PqqD, a coenzyme PQQ biosynthesis protein from Streptococcus, poses a problem of mixed chemistry. The site spans strands, helices and loops, where aromatic and aliphatic side chains lie among polar and acidic groups. A binder must cover this surface while compensating for the water it displaces. Structures and outcomes here are computed rather than measured, so every effect on binding is a prediction.

Target sequence: MYTFSNNISWQKINDYIYIVNESTGQIYYLDHISKYIWEAIDNSIEISSVIQELSDTYNLNNAQLNKDVFSFLIELQKEGLLL

Starting minibinder, 73 residues: NISPRTRRLLEQIAAKLEEQGAGVEESYLVPVEVEDEETGEIRLVEVQVIRLDYEFEKRLAERLGIPLDELNQ

Here is the predicted structure of the unmutated complex.
């Protein structure tokens, strides 16, 4: 289960999610599928459920999509956005 | 949990990115107005905004065999 870092602020504006790392001042934005994943984390939805839904929606290989999503989540952790 | 100052900053960024048609690039320099807390003077500064999901979204577009901008549609 993933949890947002305690030192971030974020807001959805004009269908983008904008995120500020309050410790560094760096500003990020997310769109489309990445936005969907971020919102799922906000709602405490299991990532496995998100991956299954994306796999079904886009007819993507589940195992490969899992790898891609996990890599994205690691990137969020590296940037200090997820714990 | 978001301060009014930060909200105003993000709203400026969102407006500028909407004008530019943000989409396929990895990062943007966005001019924003910042008010000096002591003098009230408005300065224009550039802030870097990073599309953190760029590599992830690019990889998905490749798997689907479509351009990245079509994935973002």
């Amino acid at each position: 289960m993933y949890t947002f870092s305690n030192n971030i602020s974020w807001q959805k504006i004009n269908d983008y999610i904008y995120i500020v790392n309050e410790s560094t001042g760096q500003i990020y934005y997310l769109d489309h599928i990445s936005k969907y994943i971020w919102e799922a984390i906000d709602n405490s939805i299991e990532i496995s459920s998100v991956i299954q839904e994306l796999s079904d929606t886009y007819n993507l290989n589940n195992a490969q999509l899992n790898k891609d999503v996990f890599s994205f989540l690691i990137e969020l952790q590296k940037e200090g956005l997820l714990l | 949990n978001i301060s009014p100052r930060t909200r105003r900053l993000l709203e400026q960024i969102a407006a500028k990115l909407e004008e530019q048609g943000a989409g396929v690039e990895e990062s943007y320099l966005v001019p924003v107005e910042v008010e000096d807390e002591e003098t009230g003077e408005i300065r224009l500064v550039e802030v870097q905004v990073i599309r953190l999901d760029y590599e992830f979204e690019k990889r998905l577009a490749e798997r689907l065999g479509i351009p990245l901008d079509e994935l973002n549609q």

Swaps always refer to the binder. Each mutant is built from and compared with the running best, initially the starting design.

## Mutant 1: A14K+E18S+R59L

In helix 1, A14 rests against target I13 and Y18, and E18 hydrogen-bonds to target N14. In helix 2, R59 forms a salt bridge with target D68. Replacing them is predicted to be very damaging. No reliable pose emerges, though crowding at position 14 and lost polar pairings are plausible causes.

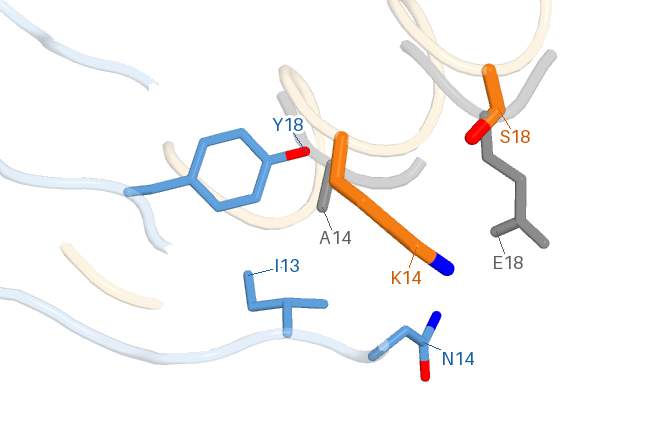
A14K and E18S beside target I13, N14 and Y18, with old side chains gray, new ones orange and target residues blue. Each close-up shows one of several predicted models, with close polar atoms joined by dashes; only those that persist from model to model count as bonds in the text.

## Mutant 2: R7E+I13R+R51Y

Helix 1 grazes target Q11 with R7 and covers target Y18 and I27 with I13, while R51 in strand 2 meets target Y29. Computed binding goes down sharply. The binder cannot be placed confidently; burying a charge at position 13 may be the difficulty.

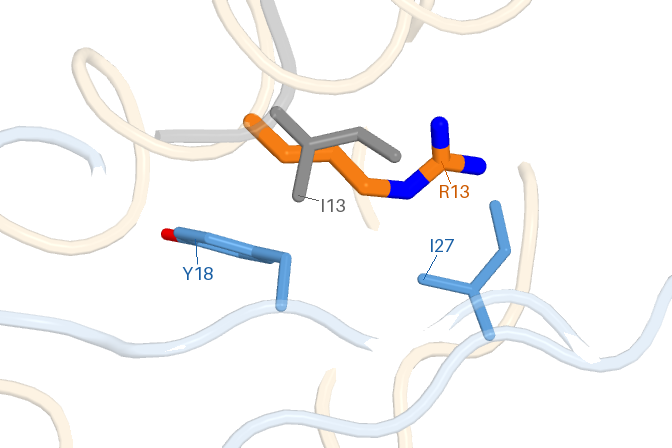
I13R with target Y18 and I27.

## Mutant 3: L10F+Q48E+R51N

L10 in helix 1 touches target Y18 and V20. In strand 2, Q48 makes a backbone hydrogen bond to target Q26, and R51 lies against target Y29. The result is a predicted gain, and this becomes the running best.

F10 additionally reaches target S9, W10, Q11 and I19, E48 keeps the backbone bond, and N51 hydrogen-bonds to target Y29. Broader aromatic coverage and the new polar contact may both contribute.

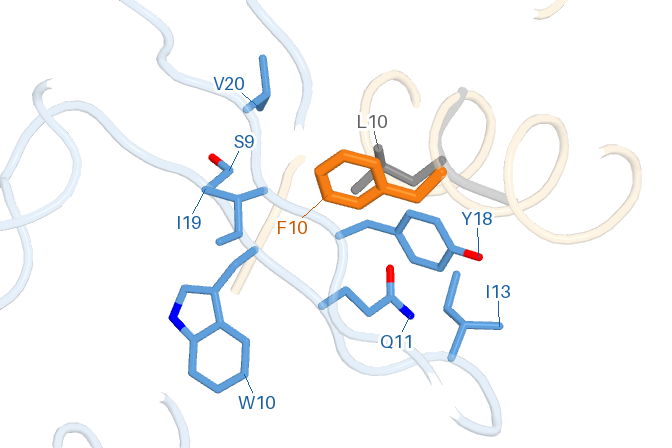
L10F among target S9, W10, Q11, Y18, I19 and V20.

## Mutant 4: L9Y+A14T+D53E

In helix 1, L9 contacts target I27, and A14 target I13 and Y18. D53 in helix 2 hydrogen-bonds to target S34 and the backbone of target D31. These swaps are expected to hurt badly. T14 gains hydrogen bonds to target Y18, but Y9 loses steady contact and E53 loses the aspartate's bonds, perhaps because its longer chain overshoots.

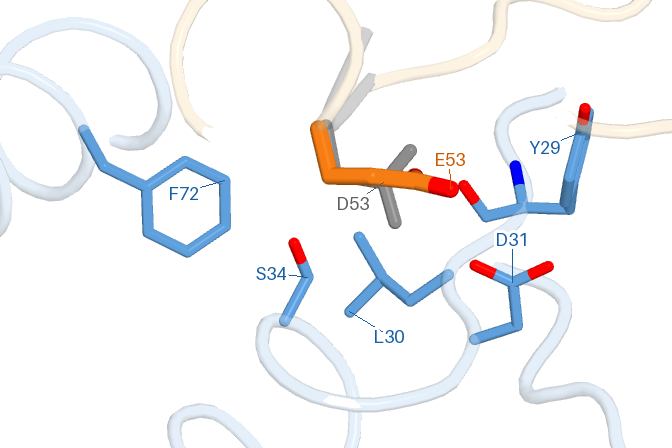
D53E near target L30, D31 and S34.

## Mutant 5: I2Y+G23Y+I50Q

Loop residue I2 touches target S9 and Q11, and the loop backbone at G23 bonds to target Y29. I50 in strand 2 covers target Q26 and Y28 and pairs its backbone with target I27 and Y29. The mutant is predicted to diminish binding. Q50 keeps those contacts, whereas both tyrosines merely graze the target. Poorer loop fit or added polarity at position 50 could be responsible.

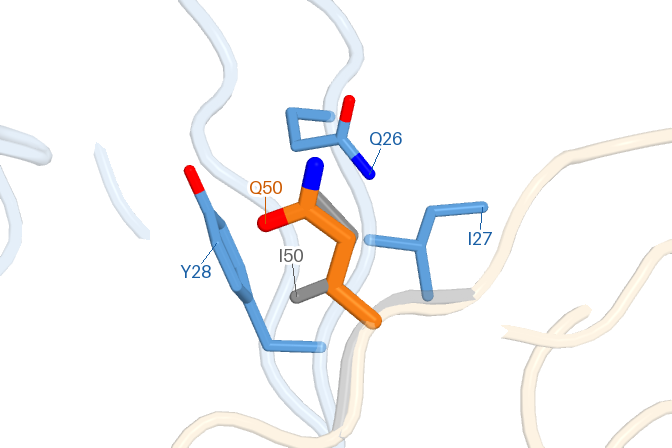
I50Q against target Q26, I27 and Y28.

## Mutant 6: Y28F+L52N+F56Y

Binder Y28 in strand 1 meets target Y29. In helix 2, L52 contacts target Y28, L30 and L76, and F56 sits among target I33, I37, D68, V69 and F72. A large predicted loss follows. Both aromatic replacements retain their partners, but N52 loses target L30 and L76, suggesting that a small amide suits this nonpolar patch poorly.

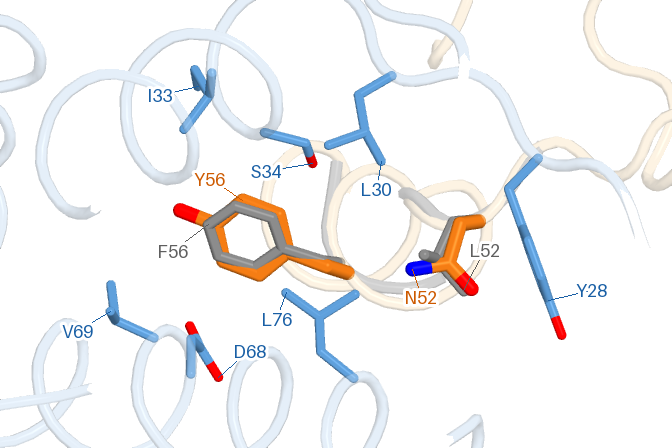
F56Y and L52N with target Y28, L30, I33, V69 and L76.

## Mutant 7: E48D+I50V+L71Q

Strand residues E48 and I50 both meet target Q26, with I50 also covering target Y28; loop residue L71 touches target I33 and Y58. Computed binding goes down. The backbone bonds survive, but V50 no longer reaches target Q26 and Q71 disengages, so reduced packing is the likely cost.

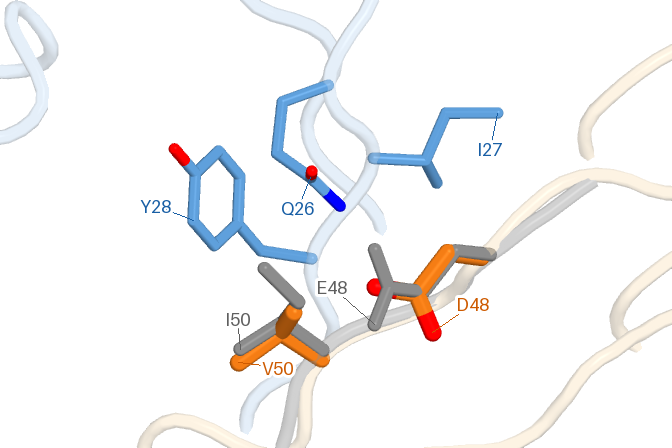
I50V and E48D along target Q26, I27 and Y28.

## Mutant 8: R5Q+F10L+E57K

In helix 1, R5 has no steady partner and F10 spans the target strands around W10 and Y18. E57 in helix 2 hydrogen-bonds to target I33 and S34, close to acidic target D31. The swaps are predicted to be tolerated, with little net change, and the running best stands.

L10 retreats to target Y18 and V20, Q5 stays free, and K57 forms a salt bridge with target D31. Better electrostatics may offset poorer packing.

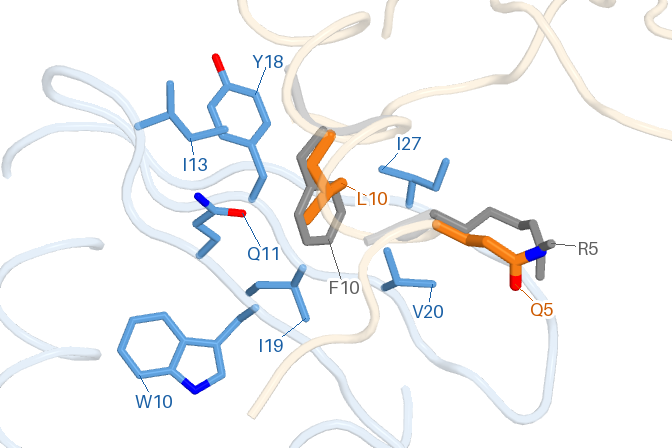
F10L and R5Q, with target W10, Q11, Y18 and V20.

## Mutant 9: N51F+L52D+E57P

Where strand 2 joins helix 2, N51 bonds to target Y29 and L52 covers target Y28, L30 and L76; further along, E57 bonds to target I33 and S34. This combination is predicted to be severely damaging. No dependable pose is found. Aspartate may bury a charge, and proline may disrupt the helix.

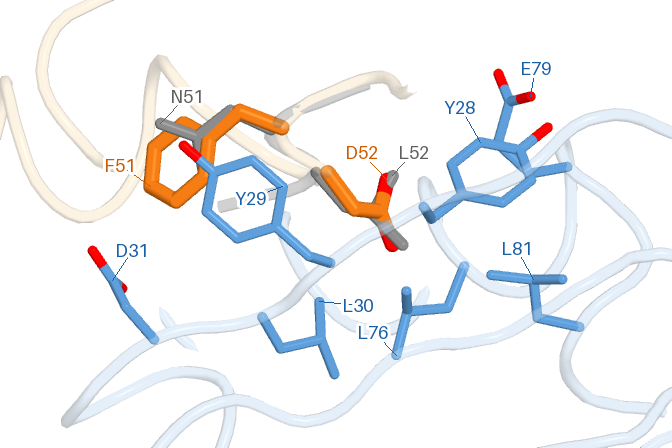
L52D and N51F near target Y28, Y29, L30 and L76.

## Mutant 10: Q20I+E57K+D69E

Q20 in helix 1 and D69 in a loop lack steady target contacts, while E57 bonds to target I33 and S34 beside the like charge of target D31. The swaps are predicted to boost binding, and all three enter the running best.

I20 and E69 remain unengaged, and K57 again pairs with target D31, now with F10 retained. Turning repulsion into attraction is a plausible explanation, although the swap is not tested alone.

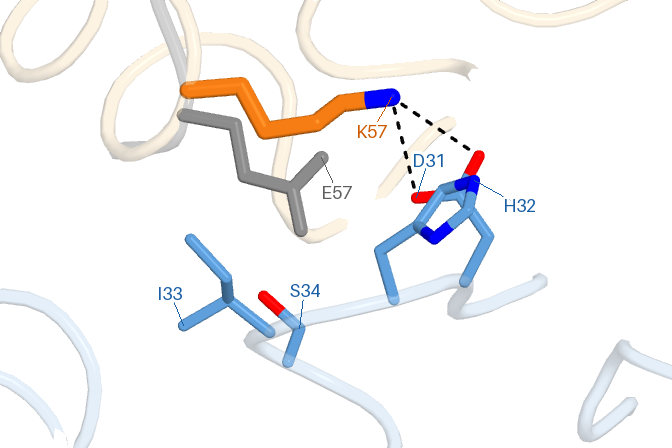
E57K beside target D31, H32, I33 and S34.

## Mutant 11: I2T+V49W+R63Q

Loop residue I2 touches target S9 and Q11, V49 in strand 2 lies across target I27, Y28 and Y29, and R63 in helix 2 pairs with target D68. The predicted loss is large. Without a trustworthy pose, tryptophan crowding the paired strands and removal of the salt bridge remain conjectures.

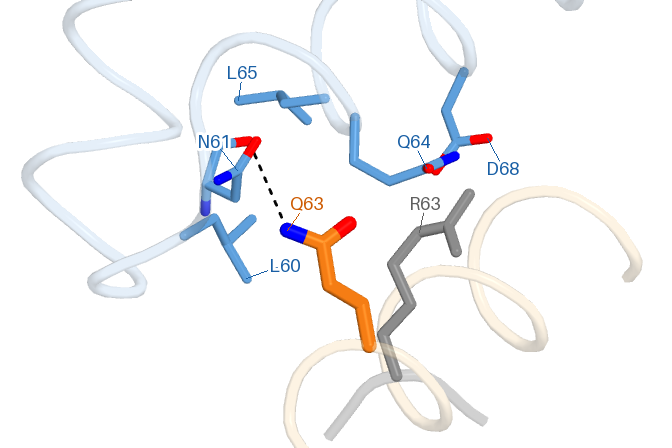
R63Q with target Q64, L65 and D68.

## Mutant 12: E48M+L52I+R59K

The strand backbone at E48 bonds to target Q26. In helix 2, L52 covers target Y28, L30 and L76, and R59 pairs with target D68. Computed binding goes down steeply.

The binder shifts: M48 takes up backbone pairing with target I27 and Y29, I52 moves to target I33, I37, D68 and F72, and K59 disengages. Apparently even fairly conservative swaps can together upset the strand register.

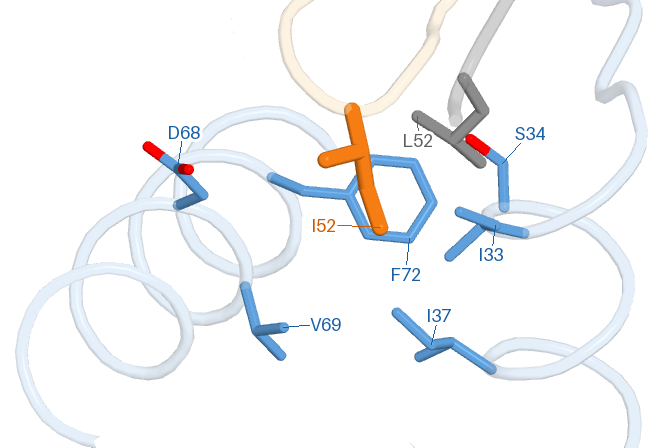
L52I near target I33, I37, D68 and F72, with the old binder laid onto the new pose.

## Mutant 13: F10H+E48F+L64V

F10 in helix 1 spans the target strands, E48 bonds through its backbone to target Q26, and L64 in helix 2 touches target Y58 and L60. The mutant is expected to hurt binding greatly. H10 keeps most partners but loses target S9, F48 touches target Q26 without the bond, and V64 loses steady contact. Several separate costs probably accumulate.

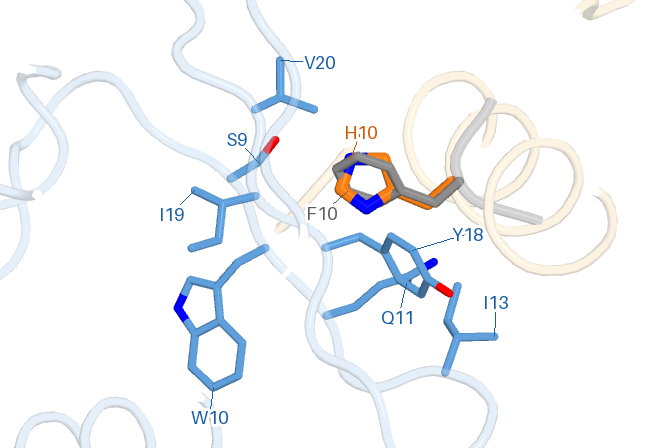
F10H among target S9, W10, Q11, Y18 and V20.

## Mutant 14: A14E+E18D+F56A

In helix 1, A14 meets target I13 and Y18, and E18 brushes target N14. F56 in helix 2 contacts target I33, I37, D68 and V69. The swaps are predicted to be damaging. E14 adds a hydrogen bond to target N14, D18 disengages, and A56 only skims target S34. Losing the ring probably outweighs the new bond.

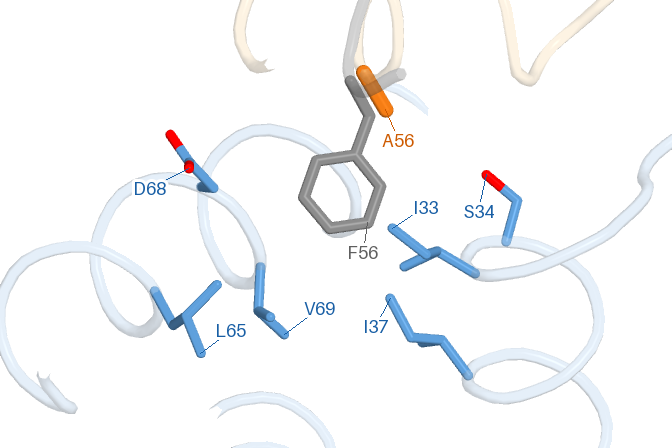
F56A with target I33, S34, I37, D68 and V69.

## Mutant 15: R5Q+V24D+E55L

R5 in helix 1, V24 in a loop and E55 in helix 2 all lack steady target contacts. Replacing them is predicted to be advantageous, giving a new running best.

The new residues are equally unengaged. Elsewhere, binder D53 gains hydrogen bonds to target H32 and the backbone of target S34, while some other contacts lapse. The contacts offer no direct explanation.

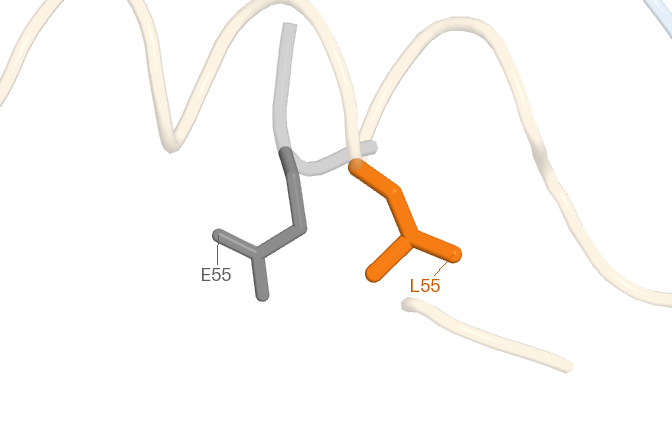
E55L, with no target residue close enough to draw.

## Mutant 16: L52M+F56K+R63H

Along helix 2, L52 touches target Y28 and L30, F56 meets target I33, D68, V69 and F72, and R63 bonds to target Q64 and D68. The combination is predicted to diminish binding greatly. M52 extends to target F72, E75, L76 and E79, but K56 only bonds to the backbone of target D68, and H63 disengages. The lost aromatic packing and salt bridge likely outweigh methionine's reach.

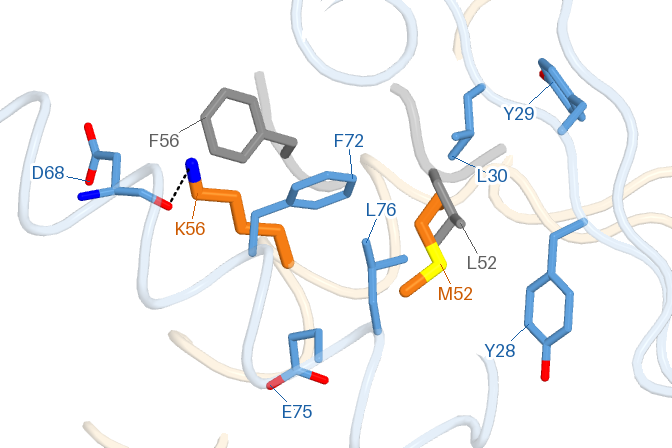
L52M and F56K with target Y28, L30, D68, F72 and L76.

## What the predictions favor

Mutant 15 is the overall best, carrying R5Q+L10F+Q20I+V24D+Q48E+R51N+E55L+E57K+D69E. Its predicted gain over the start is large, and its interface is modelled with confidence.

Final sequence: NISPQTRRLFEQIAAKLEEIGAGDEESYLVPVEVEDEETGEIRLVEVEVINLDYLFKKRLAERLGIPLEELNQ

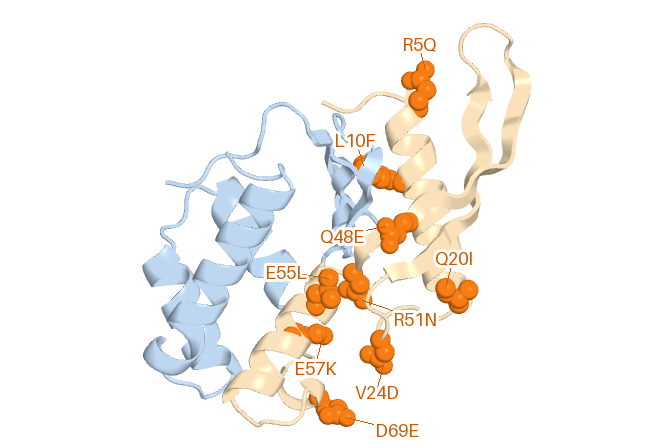
The final complex, with the target pale blue, the binder pale orange and side chains that differ from the start as orange spheres.

The predictions favor a binder strand paired with target Q26 to Y29 through the backbones of positions 48, 50 and 52, with nonpolar V49, I50 and L52 alongside and N51 bonding to target Y29. On one flank, aromatic F10 and aliphatic L9, I13 and A14 cover the target strands. On the other, F56 supplies a hydrophobic ring against the target helices, supported by leucines at 64 and 71.

Polar positions appear to need matching reach and charge: a short aspartate at 53 for target S34, arginine at 63 for target D68, and lysine at 57 near target D31, although in the final model it bonds to target H32 instead.

Because the swaps come in groups, individual preferences remain inferences. Together they argue against charges at binder positions 13, 52 and 56, great bulk at 49, and smaller or more polar replacements for the side chains that carry the hydrophobic packing.